The target is a homing endonuclease LAGLIDADG domain-containing protein.

Target sequence: MAEELRYIMFSDEEFLFGIESYRRMNPDFLPNGHLDKWAAGKNGSLNFTMTLKGGSTKNVVSFTVEATQVTEILVRFCIENNIPIPRAGKKVVRTQDGKLALRISLNADESVLAYEELEAL

Starting minibinder sequence: HTLEVNRGGRPPGSFHFIVPLAMNGITDDLADLAIEKALEIVEKHPNDAFFLRFSRSEKDATKYYLVVATDNEDMVDDGRALANEIARLAQ

Modelled complex:
Amino acid sequence: MAEELRYIMFSDEEFLFGIESYRRMNPDFLPNGHLDKWAAGKNGSLNFTMTLKGGSTKNVVSFTVEATQVTEILVRFCIENNIPIPRAGKKVVRTQDGKLALRISLNADESVLAYEELEAL
Amino acid sequence: HTLEVNRGGRPPGSFHFIVPLAMNGITDDLADLAIEKALEIVEKHPNDAFFLRFSRSEKDATKYYLVVATDNEDMVDDGRALANEIARLAQ
């Protein structure tokens, strides 16, 4: 059986819509405010920057969302938007070419995967 | 023993799906068969933009990769089916 990695790529717009959908289902997830940007954090986490109500620079906050929760957000986005996602496989959040991606490993391990082949693209 | 097709001129990172697949124990004859089957996939999707590459590992002459980047889930399935068939024949 072939080893497979699968990357599901999210535009910034898709990810921001996914966050807003998740916030509606989980009202305590983020404080009320505007999500300004995201950046890759450590170990698959994400760092968010928000402007809270009030609009002053004193209301700009940063926080970290852990990898497992980011994965849940992206999987939920895929389901809600009819993006096919395999049920099997280890799912890890990655940044690829400055974009957020959900990486899925199917019958594969890190030592045999061709990340250098993919990065050479 | 290589094939690369970029239909539509988009970078691979612009597609919704990027699917690298690895096949081990691949002889030159199986690599030629894989190329023939990969060309069939290319011809099956004449109106799609996509990136498809079949190449040998620089580190292991018996290891080959099929990389498919596409917005079309049917093409993802085609690439997976090809890689699994070739891997099965190599056993």

All structures and effects on binding described here are computed predictions, and none has been measured in an experiment.

The first mutant carries His16→Arg in a binder loop. The starting design cannot be placed on the target with confidence, so the histidine's contacts are unknown. The predicted hold on the target becomes far tighter, and this mutant becomes the reference, the design on which further substitutions are made and judged. Arg16 hydrogen-bonds to the backbone of target Met9, including through its own backbone, forms a salt bridge with target Glu14 and rests against target Ile83. A long, positive side chain that reaches the glutamate probably helps fix the binder in one orientation.

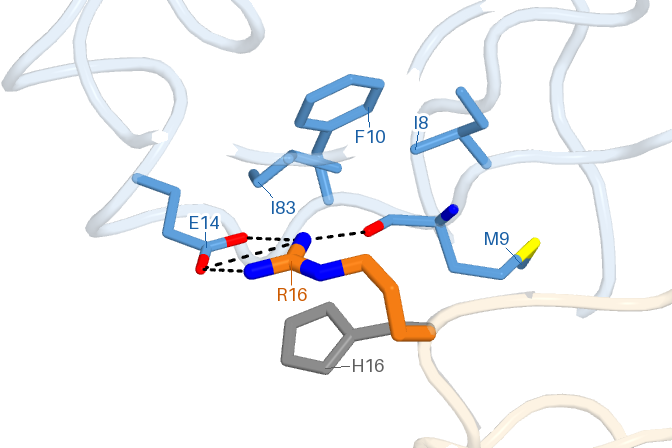
His16→Arg, with the old side chain in gray, the new one in orange, and target Met9, Glu14 and Ile83 among the residues in blue. Only one of the repeated predictions is pictured each time, with dashes for its possible hydrogen bonds; the text counts only contacts that most of the models share.

Pro20→Leu lies in the binder's second strand, where proline shares a backbone hydrogen bond with target Leu5 and touches both Leu5 and Tyr7. The result is a tighter predicted binder, which becomes the reference. Leucine keeps the backbone bond and now meets the target's helical Leu113 and Glu117, although binder Arg53 loses its hydrogen bond to the backbone of target Ala120. The gain likely comes from a nonpolar side chain long enough to reach the helix.

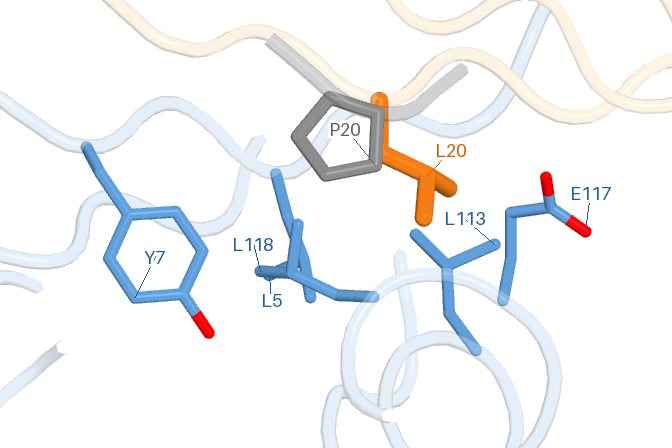
Pro20→Leu, with target Leu5, Tyr7, Leu113 and Glu117.

Arg80→His, in the binder's second helix, replaces an arginine that lies against target Glu4 and forms a salt bridge with it, close to the positive target Arg6. Given this substitution, the binder will likely bind much as before, so Arg80 stays. Histidine makes a hydrogen bond to Glu4. Losing an attraction and a repulsion together may leave little net change.

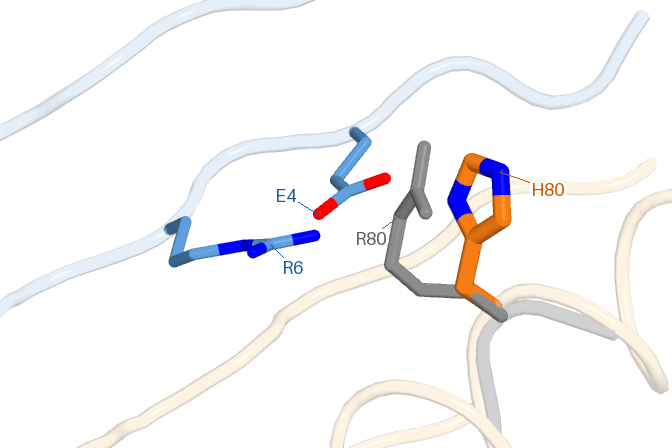
Arg80→His, with target Glu4 and Arg6.

Phe17→Tyr adds a hydroxyl to a second-strand ring that sits against target Ile8, Ile83 and Pro84. Put simply, the mutant is predicted to stick about as well as the reference, and it is set aside. Tyrosine loses Pro84 but retains both isoleucines, which suggests that either ring covers this nonpolar patch adequately.

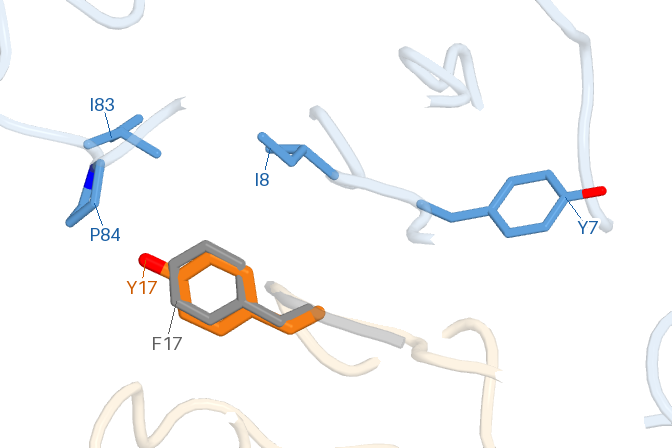
Phe17→Tyr, with target Ile8, Ile83 and Pro84.

Val67→Leu enlarges a residue of the binder's fourth strand that touches target Glu117 and Leu121. The computed effect on binding is about neutral, and valine remains. Leucine contacts only Leu121, so its extra carbon apparently finds no more surface to bury.

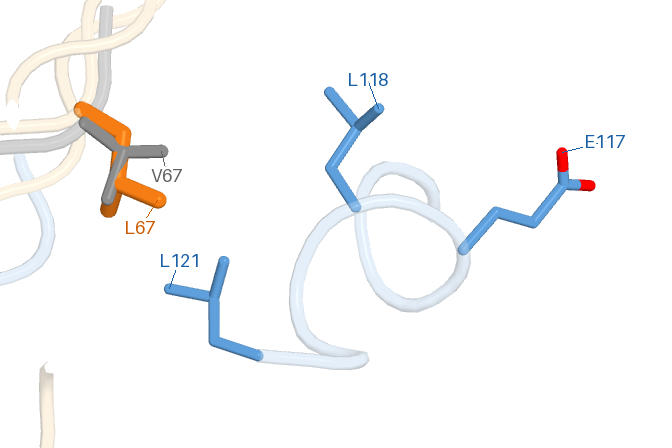
Val67→Leu, with target Glu117, Leu118 and Leu121.

Lys63→Val, also in the fourth strand, removes a lysine that only grazes target Glu3. The modeled hold is neither tighter nor looser, and the reference stands. Valine has no lasting contact with the target, but the lysine was probably contributing too little to be missed.

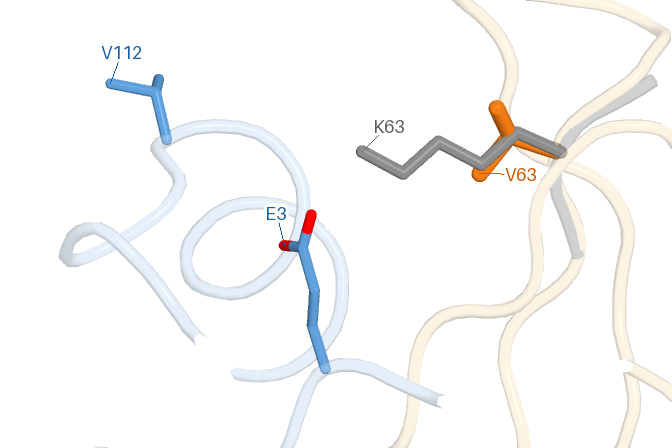
Lys63→Val, with target Glu3 and Val112.

Val76→Ile alters a second-helix residue in marginal contact with target Arg6. The mutant is predicted to be about as tight a binder as the reference and is not kept. Isoleucine also just brushes Arg6, suggesting that this position is too peripheral for one added carbon to matter.

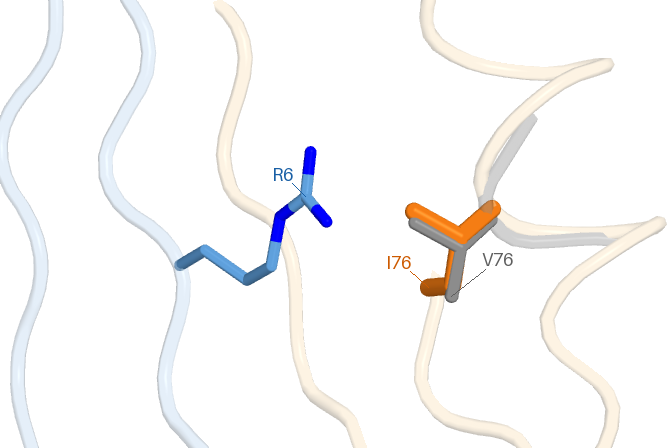
Val76→Ile, with target Arg6.

Ile18→Leu changes the branching of a second-strand residue that pairs its backbone with target Tyr7 and leans on Tyr7 and Met9. With leucine here, the binder is expected to bind no differently, so isoleucine stays. The Met9 contact disappears while both interactions with Tyr7 survive, and these may be the more important ones.

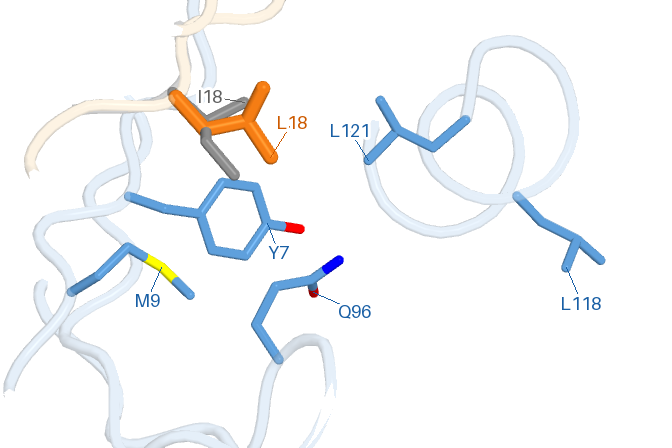
Ile18→Leu, with target Tyr7, Met9, Leu118 and Leu121.

Asn84→Asp puts a negative charge in the second helix, where asparagine hydrogen-bonds to the backbone of target Ala2. In the model, the binder sticks much as before, and the substitution is dropped. Aspartate keeps a bond to Ala2 and touches target Met1, while binder Arg80 gains a bond to the Ala2 backbone and no longer sits near target Arg6. These changes look helpful, so the contacts do not explain the lack of gain.

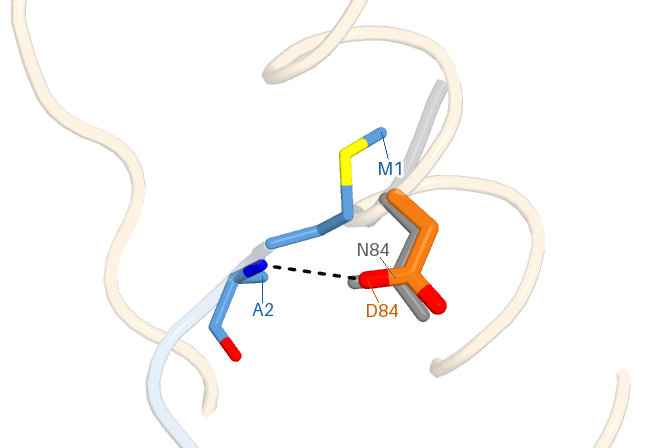
Asn84→Asp, with target Met1 and Ala2.

Leu21→Trp places a large ring at a second-strand position that rests on target Glu4. Against the reference, the predicted effect is roughly neutral, and leucine is retained. Tryptophan touches target Ala2 and Glu4 and hydrogen-bonds to the latter. However, binder Arg80 loses its packing and salt bridge with Glu4, and binder Asn24 loses its hydrogen bond to target Glu3. The ring seems to trade existing interactions for new ones of similar worth.

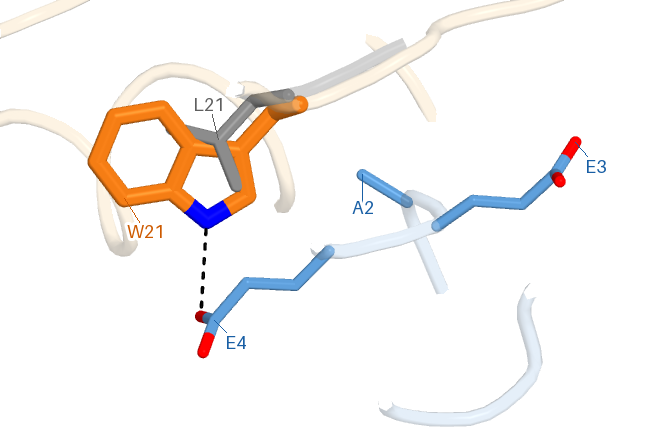
Leu21→Trp, with target Ala2, Glu3 and Glu4.

Asp29→Glu lengthens an acidic residue in the binder's first helix that has no persistent contact with the target. The predicted grip is essentially unchanged, and Asp29 stays. Glutamate does not engage the target either. Elsewhere, binder Arg53 bonds to the backbone of target Ala120 and binder Lys63 forms a salt bridge with target Glu116, but these added contacts bring no evident benefit.

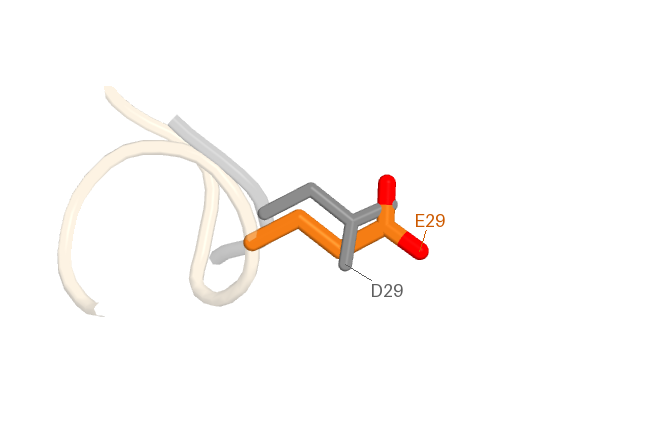
Asp29→Glu, with no target residue near enough to be drawn.

Lys63→Arg exchanges the fourth-strand lysine, which in the reference only skims target Glu3, for another positive residue. This gives a tighter predicted binder, and it becomes the reference. Arg63 forms salt bridges with both target Glu3 and Glu116. Binder Arg53 also gains hydrogen bonds to the backbones of target Glu119 and Ala120 and settles against Leu121. Since lysine and valine fare alike here, charge alone seems insufficient. Arginine's broad guanidinium group probably helps by spanning the target's strand and helix at once.

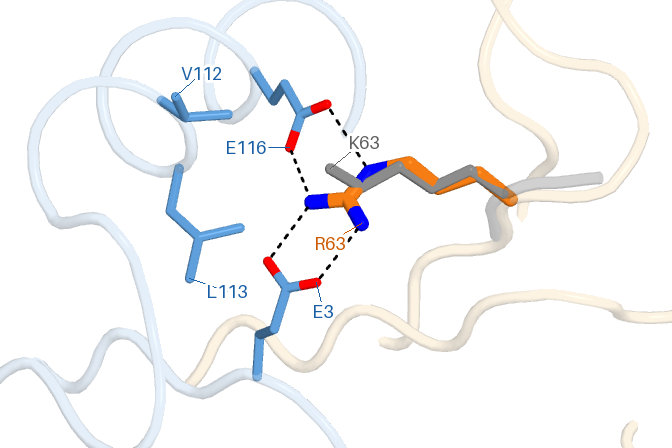
Lys63→Arg, with target Glu3, Val112, Leu113 and Glu116.

Phe15→Arg swaps an aromatic ring for a charge at a binder loop position that hardly reaches target Met9. The binder will likely bind no differently, and the reference is kept. Arginine makes the same faint contact, so neither side chain appears to do much at the interface.

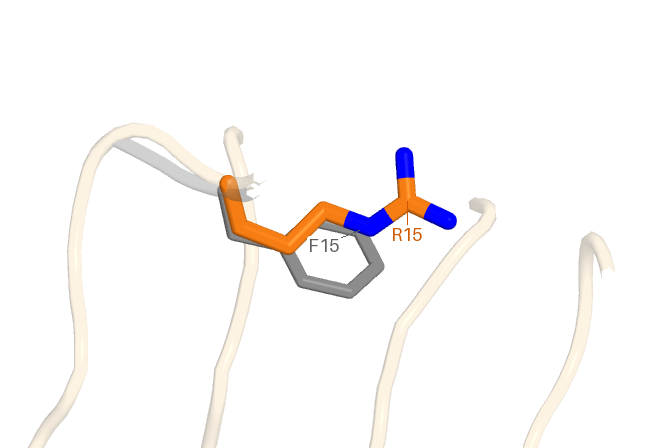
Phe15→Arg, with no target residue close enough to show.

Phe15→Leu replaces the same ring, lightly touching target Met9, with a smaller nonpolar group. Here too the mutant is expected to stick about as before, and phenylalanine remains. Leucine still grazes Met9, while binder Pro12 loses contact with target Leu121 and binder Gly13 loses its backbone hydrogen bond to target Lys99. Those loop contacts may be worth little.

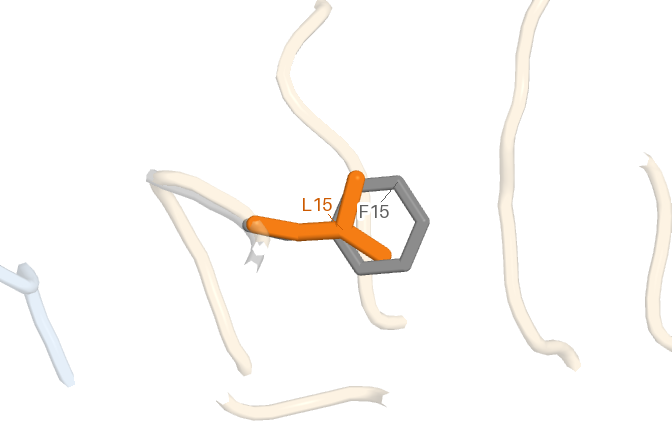
Phe15→Leu, with no target residue within drawing distance.

Glu58→Asp shortens a binder loop residue that touches target Glu119 and bonds to it through the binder backbone, leaving two negative charges close together. The estimated effect on binding is neutral, so Glu58 stays. Aspartate preserves both the contacts and the nearness of like charges, which probably accounts for the similar result.

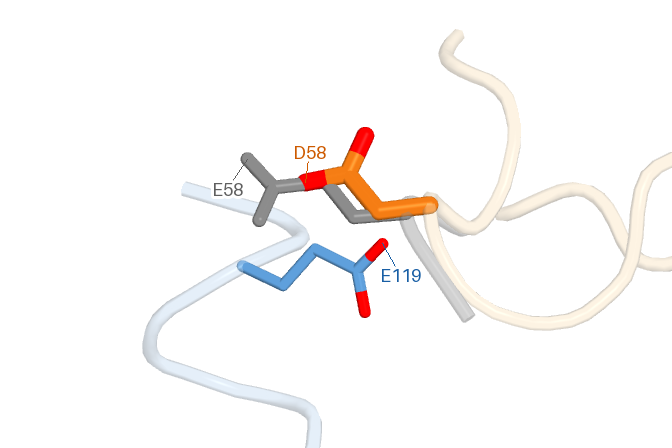
Glu58→Asp, with target Glu119.

Ser57→Tyr introduces a bulky ring in the same loop, where serine makes only glancing contact with target Glu119. The predicted hold is looser, and serine is retained. Tyrosine reaches target Leu113, but binder Leu20 loses target Glu117, and binder Arg53 loses its bonds to the backbones of target Glu119 and Ala120. The ring may disturb how the target's last helix sits on the binder, costing more than its own contact returns.

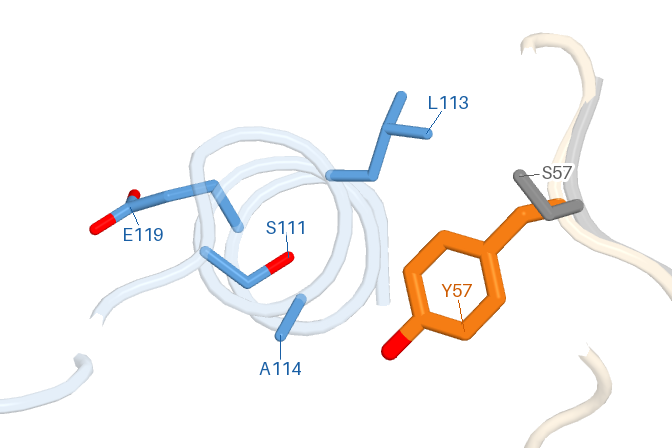
Ser57→Tyr, with target Ser111, Leu113, Ala114 and Glu119.

Ser14→Arg changes a binder loop residue at the fringe of target Lys99. The mutant is computed to bind about as tightly as the reference and is not carried forward. Arginine finds no stable partner, and binder Gly13 loses its bond to Lys99, again suggesting that this bond is dispensable.

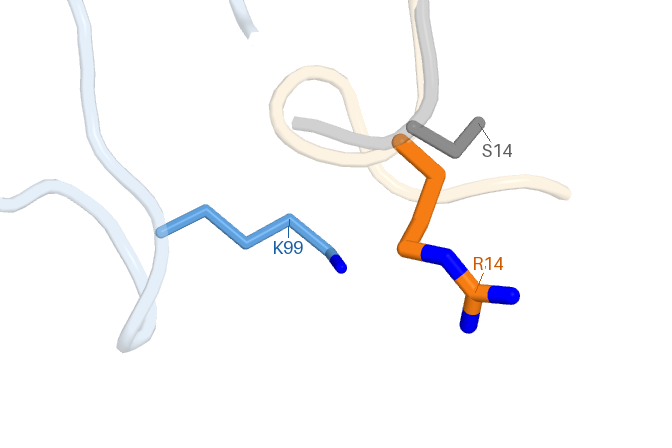
Ser14→Arg, with target Lys99.

Leu20→Ala trims the second-strand residue that pairs with the backbone of target Leu5 and presses on target Leu113 and Glu117. With alanine, the binder is predicted to bind worse, so Leu20 stays. The backbone bond survives, but both helix contacts vanish, and binder Arg53 and Glu58 lose hydrogen bonds to target Glu119. Binder Tyr65 now touches Leu113 and Glu117, and Arg53 forms a salt bridge with Glu117, apparently without making up the loss. Proline and alanine both keep the backbone bond, so leucine's advantage likely lies in its side-chain packing.

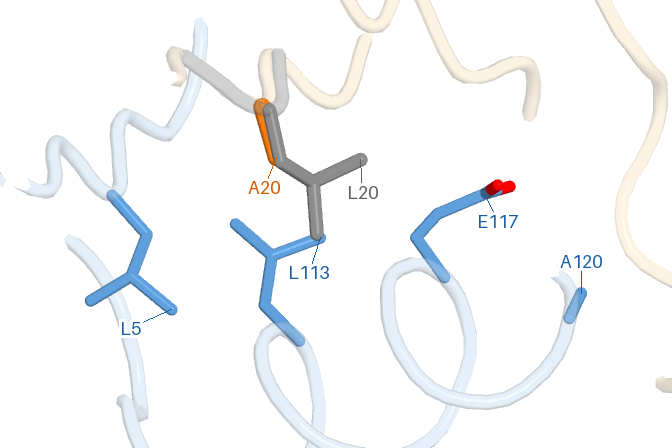
Leu20→Ala, with target Leu5, Leu113, Glu117 and Ala120.

Gly13→Ser adds a small polar side chain where the binder's loop backbone bonds to target Lys99. In short, the modeled binder sticks much as before, and glycine is kept. Serine preserves that bond and also touches and hydrogen-bonds to target Asp97. A polar contact in a loop may gain little over the bonds to water that it replaces.

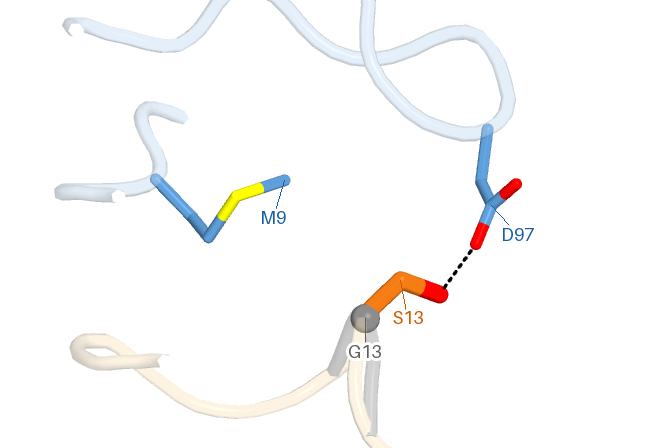
Gly13→Ser, with target Met9 and Asp97.

The best design overall carries His16→Arg + Pro20→Leu + Lys63→Arg. It is predicted to bind far better than the start, and its interface is modeled with confidence.

Final sequence: HTLEVNRGGRPPGSFRFIVLLAMNGITDDLADLAIEKALEIVEKHPNDAFFLRFSRSEKDATRYYLVVATDNEDMVDDGRALANEIARLAQ

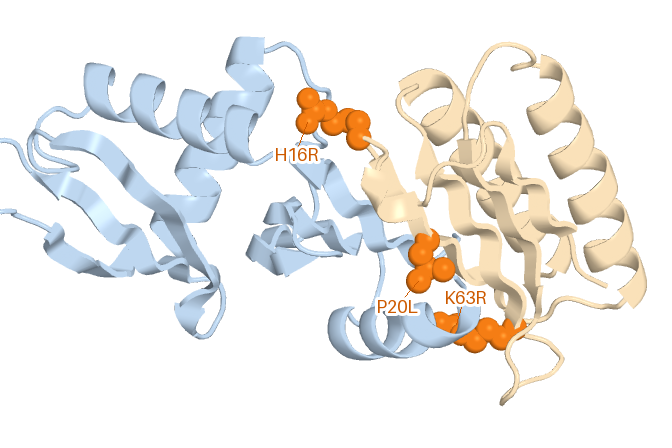
The final complex, with the target in pale blue, the binder in pale orange and the side chains of binder Arg16, Leu20 and Arg63 as orange spheres.

For this target, the predictions favor a binder that lays a strand alongside the target's first strand, with binder residues 16, 18, 20 and 22 pairing backbones with target Met9, Tyr7, Leu5 and Glu3, respectively. On that framework, the largest predicted gain comes from arginine at position 16, which reaches target Glu14. Position 20 favors a nonpolar side chain with leucine's reach toward target Leu113 and Glu117, and position 63 favors an arginine that bridges target Glu3 and Glu116.

Around these anchors, the models accept phenylalanine or tyrosine at binder position 17 against target Ile8 and Ile83, isoleucine or leucine at 18, and valine or leucine at 67. Binder Phe51, Arg53, Tyr65 and Val67 support the far end of the target chain, though only Val67 is varied directly.

The predictions argue against histidine at binder position 16, proline or alanine at 20, and a bulky ring such as tyrosine at 57. The substitutions tried at loop positions 13 to 15 and in the binder's helices make little difference, even when they add contacts. What the models favor is a side chain that ties the paired strands to a neighboring target helix while leaving that helix well seated.